A nanobody against a bacterial Fido domain-containing protein

The starting nanobody lay across a largely helical face of the target, a bacterial Fido domain-containing protein, using all three CDRs.

Target: MIQFPTLEEALELHQNLIQHFGGTKGIRDPGLLESALFRPQTGYYKDLAQMAAALMESLLLNHPFVDGNKRTAFFLTDIFLRMNGWKIKIEPQVGYHFIKKNLTGAEVRLPQIDKWIRKHLRRLRSETVS

Starting design: QVQLVESGGGLVQPGGSLRLSCAASGFFLRLYESSWVRQAPGEGFEWVSSIDLGGNTNDGDSAKGRFTTSRDDAKNTLYLQMSNLQPEDTGVYYCATSFFLIWDSPPPSWGQGTQVTVSS

Predicted structure:
């Protein structure tokens, strides 16, 4: 059964991100957040990576918060994957540059996001550590 | 306000059992990775176990085969079931939650700890 973050969870995550990384608090339109959270649940997307890409694209395009939309889109997508046994595996510098480069300079669309997610997608289950 | 409160510690004889609880408020445990960490008197911190967002656990050497970590999402509470306790398990047990795992993460949030004492 695929797990999805709730509206309340997404709101709490955004508040946490603002608290830890800075920015202006607040939501512009809760309906835009709710719509973005629902998009991966519509049955249109064929697998977890496409659902994650749809979530990320919708958060970026809908821009539901006053501030921190790019960070929220990235972290909430990663949380969605981790709830379902996967993660985005990237080095910290790579993650920072992805957000800055792809979210400020080029059009960000679902096919590009899907391709990027699949490239970095790894199973969350850690290997046995002694 | 983020808060983690450990409870369930106490005095127990060698071979005994305890269940520790960590009640979280101000955030949802389900969204983050959480860990049990302990500190014996005069020692540094030792990682005991962690639980991921999907509920899968990863155990440290001291915990394997004896301790079980779980999370109750409805109660927003983390548990550590400890069995076959030995004097070496004496220490203060903390729960800790890591909020942002993949870049310049802030330090984890910690509870105040609960004392576990194993002695005859």
């Amino acid at each position: 059964m695929i797990q999805f973050p709730t509206l309340e969870e997404a709101l709490e995550l955004h508040q946490n991100l603002i608290q830890h990384f800075g920015g202006t608090k607040g939501i512009r339109d809760p309906g835009l957040l709710e719509s973005a959270l629902f998009r991966p649940q519509t049955g249109y997307y064929k697998d977890l990576a496409q659902m994650a890409a749809a979530l990320m694209e919708s958060l970026l395009l809908n821009h539901p918060f006053v501030d921190g939309n790019k960070r929220t889109a990235f972290f909430l997508t990663d949380i969605f994957l981790r709830m379902n046994g996967w993660k985005i595996k990237i080095e910290p510098q790579v993650g920072y540059h992805f957000i800055k480069k792809n979210l400020t300079g080029a059009e960000v669309r679902l096919p590009q996001i899907d391709k990027w997610i699949r490239k970095h997608l790894r199973r969350l289950r850690s290997e046995t550590v002694s | 306000q983020v808060q983690l409160v450990e409870s369930g510690g106490g005095l127990v004889q060698p071979g005994g059992s305890l269940r520790l609880s960590c009640a979280a408020s101000g955030f949802f445990l389900r969204l983050y990775e959480s860990s049990w960490v302990r500190q014996a008197p005069g020692e540094g911190f030792e990682w005991v176990s962690s639980i991921d967002l999907g509920g899968n656990t990863n155990d440290g050497d001291s915990a394997k085969g004896r301790f079980t970590t779980s999370r109750d999402d409805a109660k927003n509470t983390l548990y550590l079931q400890m069995s076959n306790l030995q004097p070496e398990d004496t220490g203060v047990y903390y729960c800790a939650t890591s909020f942002f795992l993949i870049w310049d993460s802030p330090p984890p949030s910690w509870g105040q700890g609960t004392q576990v004492t194993v002695s005859s």

With each chain numbered sequentially, CDR1 met target E8, E9, E12 and N16, CDR2 lay against target I79, R82, M83 and L124, and CDR3 covered an aromatic stretch including target H20, F21, F74 and F75. All structures here were modeled, so every effect on binding is a prediction, not a measurement. Each mutant was built on, and compared with, the best design so far, called the reference.

1. G54->A changed a CDR2 glycine that grazed target R82 and M83. The mutant was expected to bind better than the start and became the reference. A54 made a backbone-to-backbone hydrogen bond with target R82, perhaps because alanine restricted the loop to a suitable conformation.

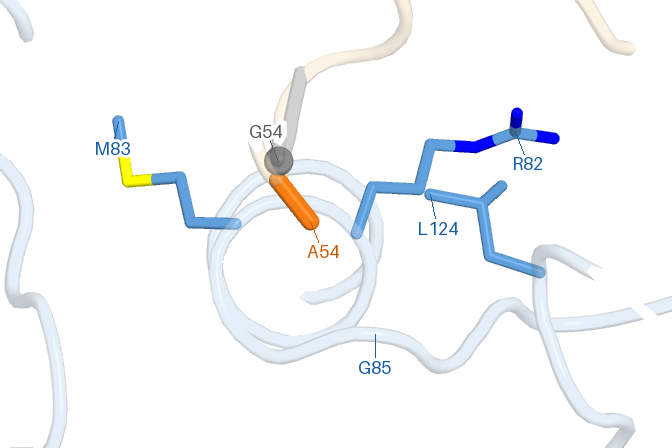
G54->A beside target R82 and M83, with the old side chain gray, the new one orange and target residues blue. Dashes in these pictures mark polar contacts in a single prediction; the text follows the consensus of the predictions, so the two can differ.

2. L31->I altered a CDR1 leucine packed on target E9 and I79. Predicted recognition improved, and the change was kept. Isoleucine held the same partners, while binder Y32 gained a hydrogen bond to target E12. The beta-branched side chain may have settled the surrounding loop.

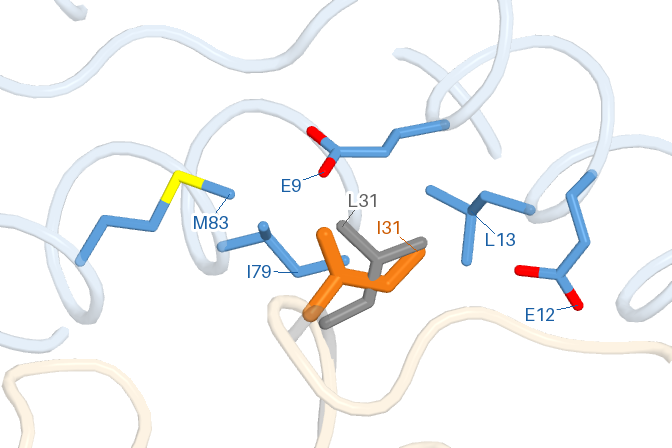
L31->I with target E9, E12 and I79.

3. N56->I replaced a CDR2 asparagine at the fringe of target R125. The modeled complex was far less stable, and the reference stayed. I56 packed on R125, but the nanobody shifted and its F100 left target N16, L17 and H20. The local gain apparently cost more elsewhere.

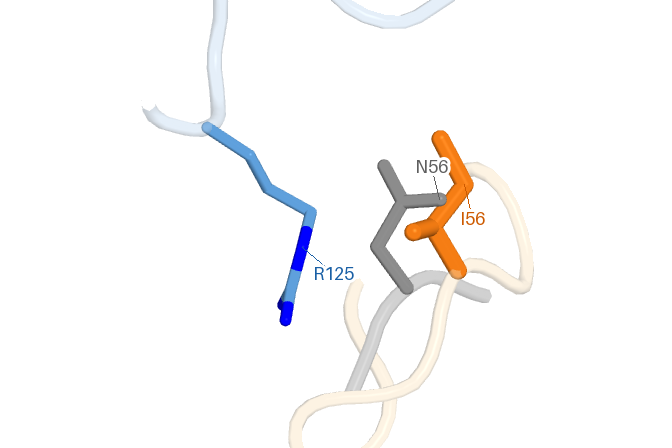
N56->I with target R125.

4. L101->M changed a CDR3 leucine resting on target R82. Predicted binding held, so the leucine stayed. Methionine lay on the same arginine, suggesting that either greasy side chain could serve, although binder I102 lost target F75.

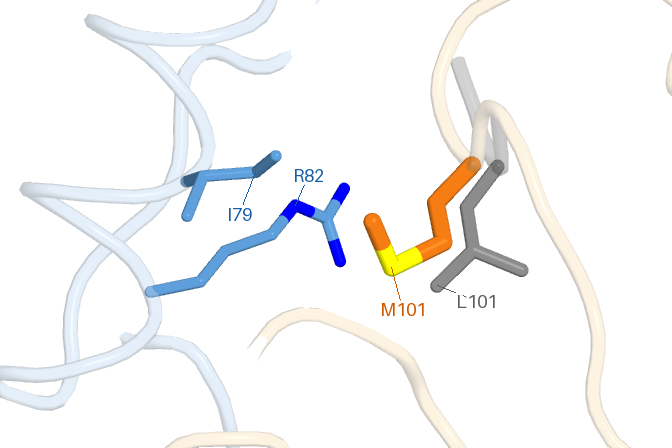
L101->M with target I79 and R82.

5. W103->P removed a CDR3 tryptophan that, in this reference, packed only on target F74. By the model, recognition was probably intact, and the change was not adopted. Proline found no steady partner, but the pose moved, and new backbone hydrogen bonds to target E12 and R125 may have compensated.

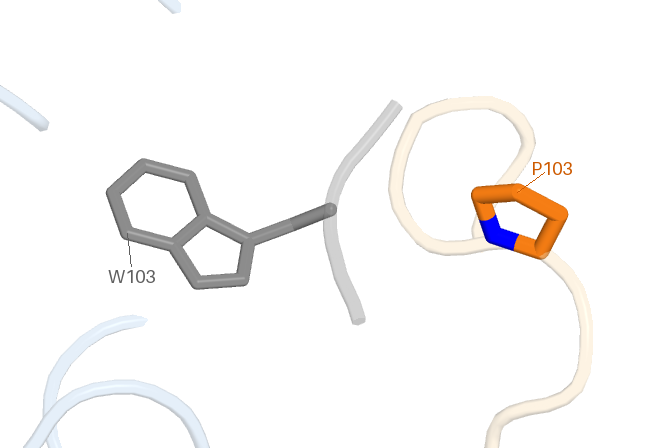
W103->P, with the old binder laid onto the new pose and no target residue close enough to draw.

6. Y32->Q/D52->L/N56->D/D104->L spanned all three CDRs. Binder Y32 had hydrogen-bonded to target E12 and N16, D52 had packed on L124, and N56 and D104 had brushed R125 and F21, respectively. The mutant was expected to fall far short of the reference and was dropped. Q32 had no steady contact and L52 hardly reached L124. A salt bridge from D56 to target R125 and packing of L104 on F21 apparently did not offset the losses, though no single change could be blamed.

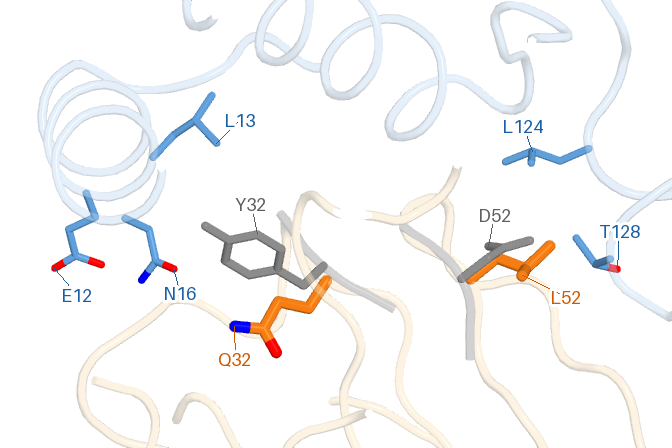
Y32->Q and D52->L with target E12, N16 and L124.

7. Y32->R/F99->Y/L101->M/I102->L changed that same CDR1 tyrosine and three CDR3 residues: F99 had skimmed target N16 and H20, L101 had lain on R82, and I102 on F74 and F75. Predicted recognition improved, and all four were carried forward. R32 formed a salt bridge with target E12, while Y99 took over the old tyrosine's hydrogen bonds to E12 and N16. M101 moved onto target L17 and F75, binder F100 onto R82, and L102 lay on F74 and I90. The changes plausibly worked together, since methionine alone had been neutral.

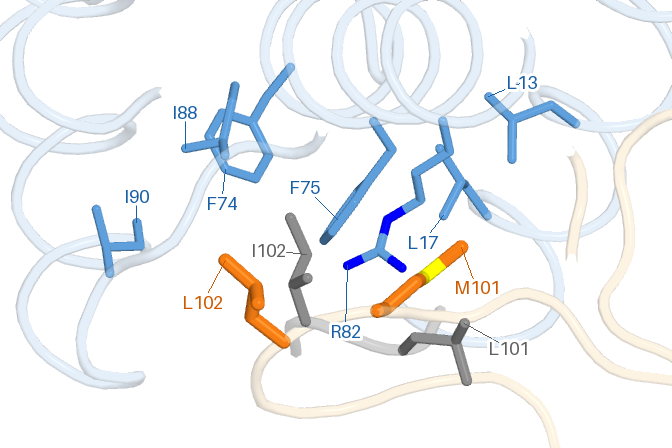
I102->L and L101->M with target L17, F74, F75 and I90.

8. F27->Y/L53->F/N56->F/W103->Y put new aromatics into all three CDRs. Binder F27 had packed on target E12, L53 on I79, R82 and M83, and N56 on R125, while W103 by now spanned F74, F75, P92, G95, Y96 and I99. The computed complex was far less stable, and the set was discarded. Y103 retained only target P92, Y27 hardly met E12, F53 lost M83, and binder A54 lost its backbone hydrogen bond. F56 still lay on R125. Several losses probably added up.

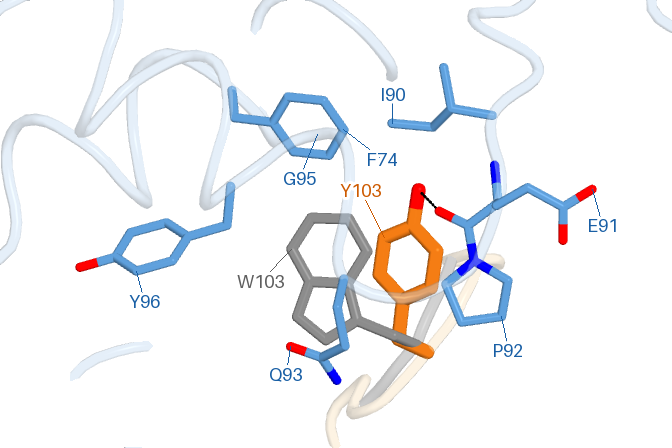
W103->Y with target F74, P92, G95 and Y96.

9. F27->I changed only the CDR1 phenylalanine on target E12. Predicted binding was about the same, and the reference stood. Isoleucine also packed on E12, so the ring seemed dispensable.

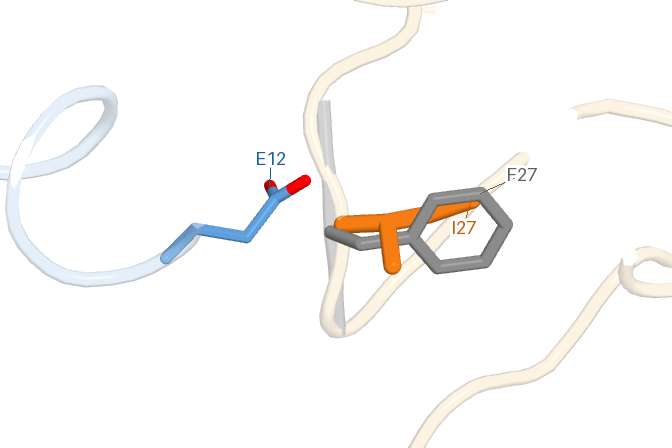
F27->I with target E12.

10. R32->S/F100->D/D104->L/P106->N replaced the binder's salt bridge to target E12, its phenylalanine on R82, and two CDR3 residues against H20, of which D104 made a hydrogen bond. The model suggested impaired recognition, and none was kept. S32 lost steady contact and D100 scarcely reached target R82 despite its opposite charge. L104 packed on target H20 and F21, and N106 hydrogen-bonded to H20. Binder Y99 also left E12, so weaker engagement of that glutamate may have contributed.

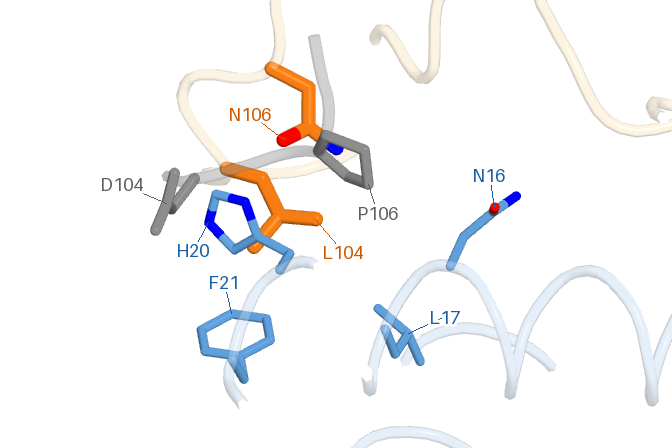
D104->L and P106->N with target H20 and F21.

11. L53->S shortened the CDR2 leucine lying on target I79, R82 and M83. The mutant was expected to bind far worse and was set aside. Serine touched only M83, probably being too small and polar to cover this greasy patch.

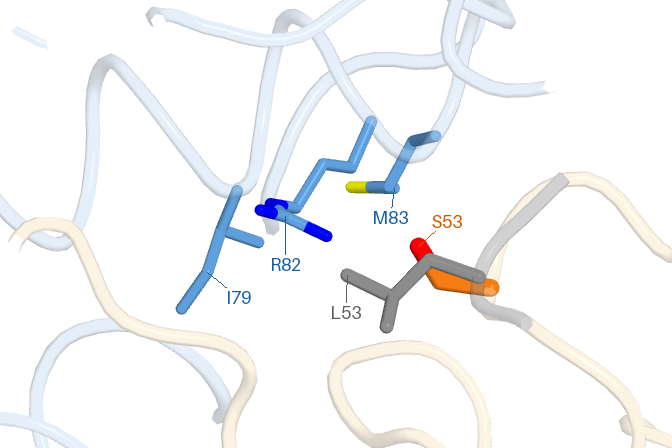
L53->S with target I79, R82 and M83.

12. L53->I replaced the same leucine with its isomer. Predicted recognition deteriorated, though less severely, and leucine remained. Isoleucine kept target R82 and M83 but missed I79, and binder A54 lost its backbone hydrogen bond. A new salt bridge from binder E33 to R82 did not rescue it. Shape seemed to matter as well as hydrophobicity.

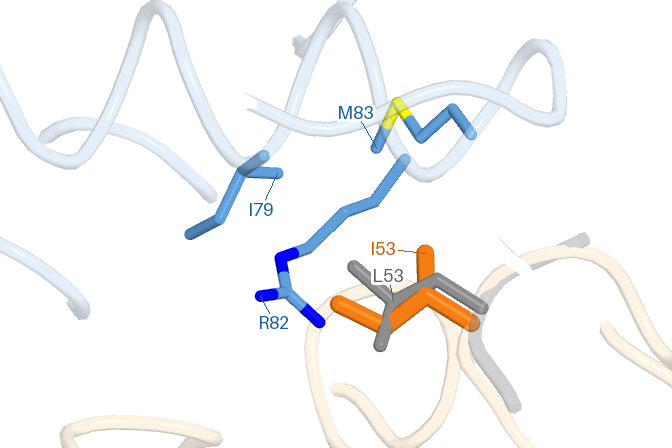
L53->I with target I79, R82 and M83.

13. D52->S trimmed the CDR2 aspartate packed on target L124. The modeled complex was less stable, so the aspartate was retained. Serine made no steady contact, and binder N56 and T57 both let go of target R125. D52 may have held CDR2 against this loop near the target's C-terminus.

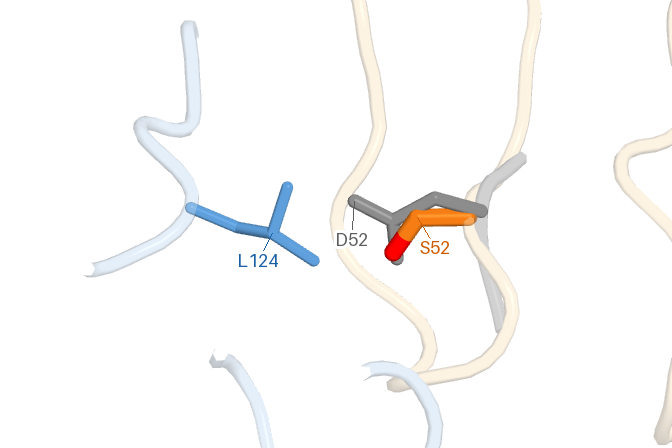
D52->S with target L124.

14. F100->Y added a hydroxyl to the CDR3 ring on target R82. Computed binding held, leaving the reference unchanged. Y100 hydrogen-bonded to target D78, but binder Y99 lost its bond to N16 and L102 left F74, so gains and losses may have cancelled.

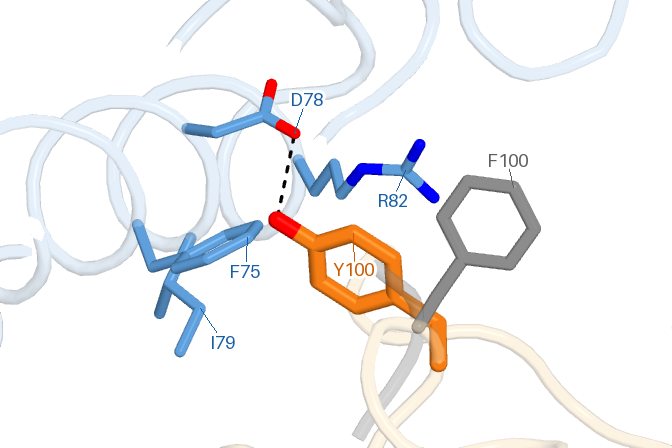
F100->Y with target D78 and R82.

15. F27->I/D52->F/F100->L/D104->S changed binder residues that had contacted target E12, L124, R82 and H20, respectively. Recognition was predicted to be greatly impaired, and the mutant was dropped. I27 and L100 kept their partners, but F52 had no steady contact and S104 hardly reached H20. The hold on target R125 disappeared, as it had with serine at binder position 52. Since I27 alone had been neutral, the other changes were likelier causes.

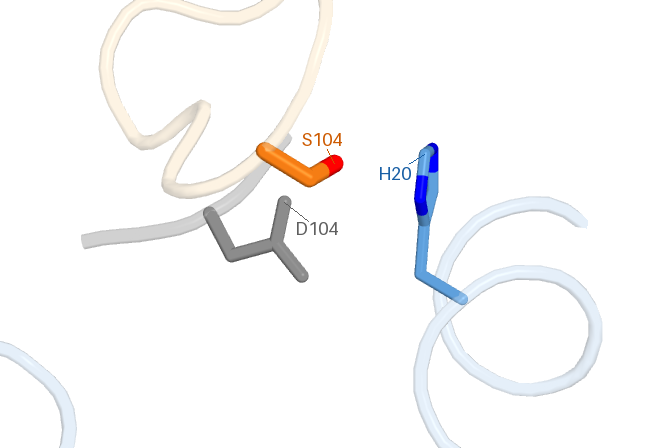
D104->S with target H20, the old binder laid onto the new pose.

16. L102->E put a charge in place of the CDR3 leucine on target F74 and I90. The mutant was expected to equal the reference and was not taken forward. E102 formed salt bridges with target R82 and K87, which apparently made up for the lost packing.

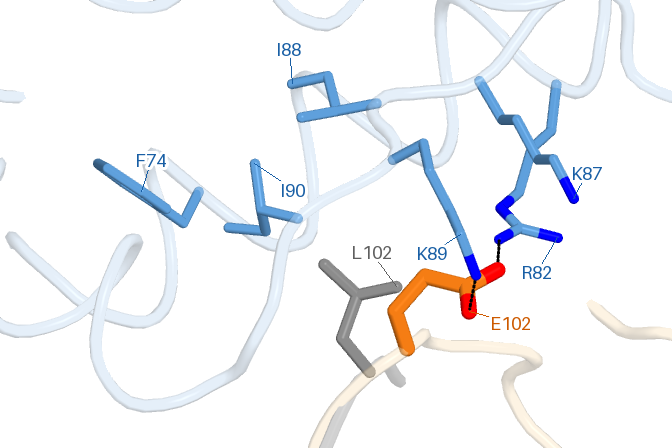
L102->E with target F74, R82, K87 and I90.

The best design overall was mutant 7, carrying L31->I/Y32->R/G54->A/F99->Y/L101->M/I102->L. It had a confidently modeled interface and was predicted to bind far better than the start.

Final design: QVQLVESGGGLVQPGGSLRLSCAASGFFLRIRESSWVRQAPGEGFEWVSSIDLAGNTNDGDSAKGRFTTSRDDAKNTLYLQMSNLQPEDTGVYYCATSYFMLWDSPPPSWGQGTQVTVSS

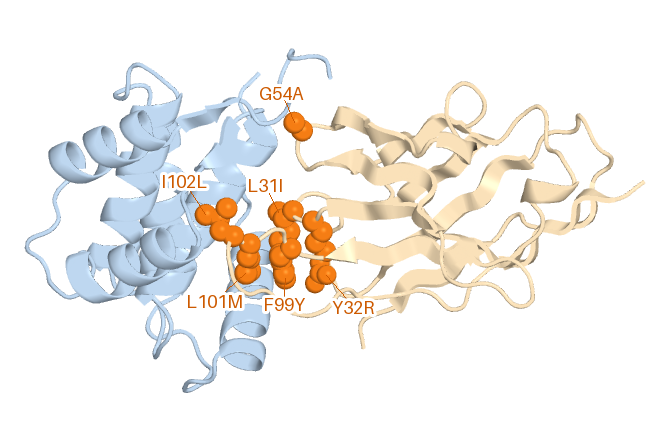
The whole final complex, with the target pale blue, the binder pale orange and side chains that differ from the start as orange spheres.

For this target, the predictions favored a closely fitted CDR2: leucine at binder position 53 on target I79, R82 and M83, alanine at 54 bonding to the R82 backbone, and aspartate at 52 with asparagine at 56 beside L124 and R125. At target E9, E12 and N16, they favored isoleucine at binder position 31 with charged or hydrogen-bonding partners, namely binder R30, R32 and Y99. The best model covered the target's hydrophobic surface around L17, F75 and Y96 with binder M101 and W103, although these were not shown to be individually essential. Binder positions 27, 100 and 102 tolerated isoleucine, tyrosine and glutamate, respectively. The predictions argued against shrinking or reshaping binder L53, shortening D52, or placing a branched hydrophobe at 56, and an added contact was no benefit when it came at the expense of others.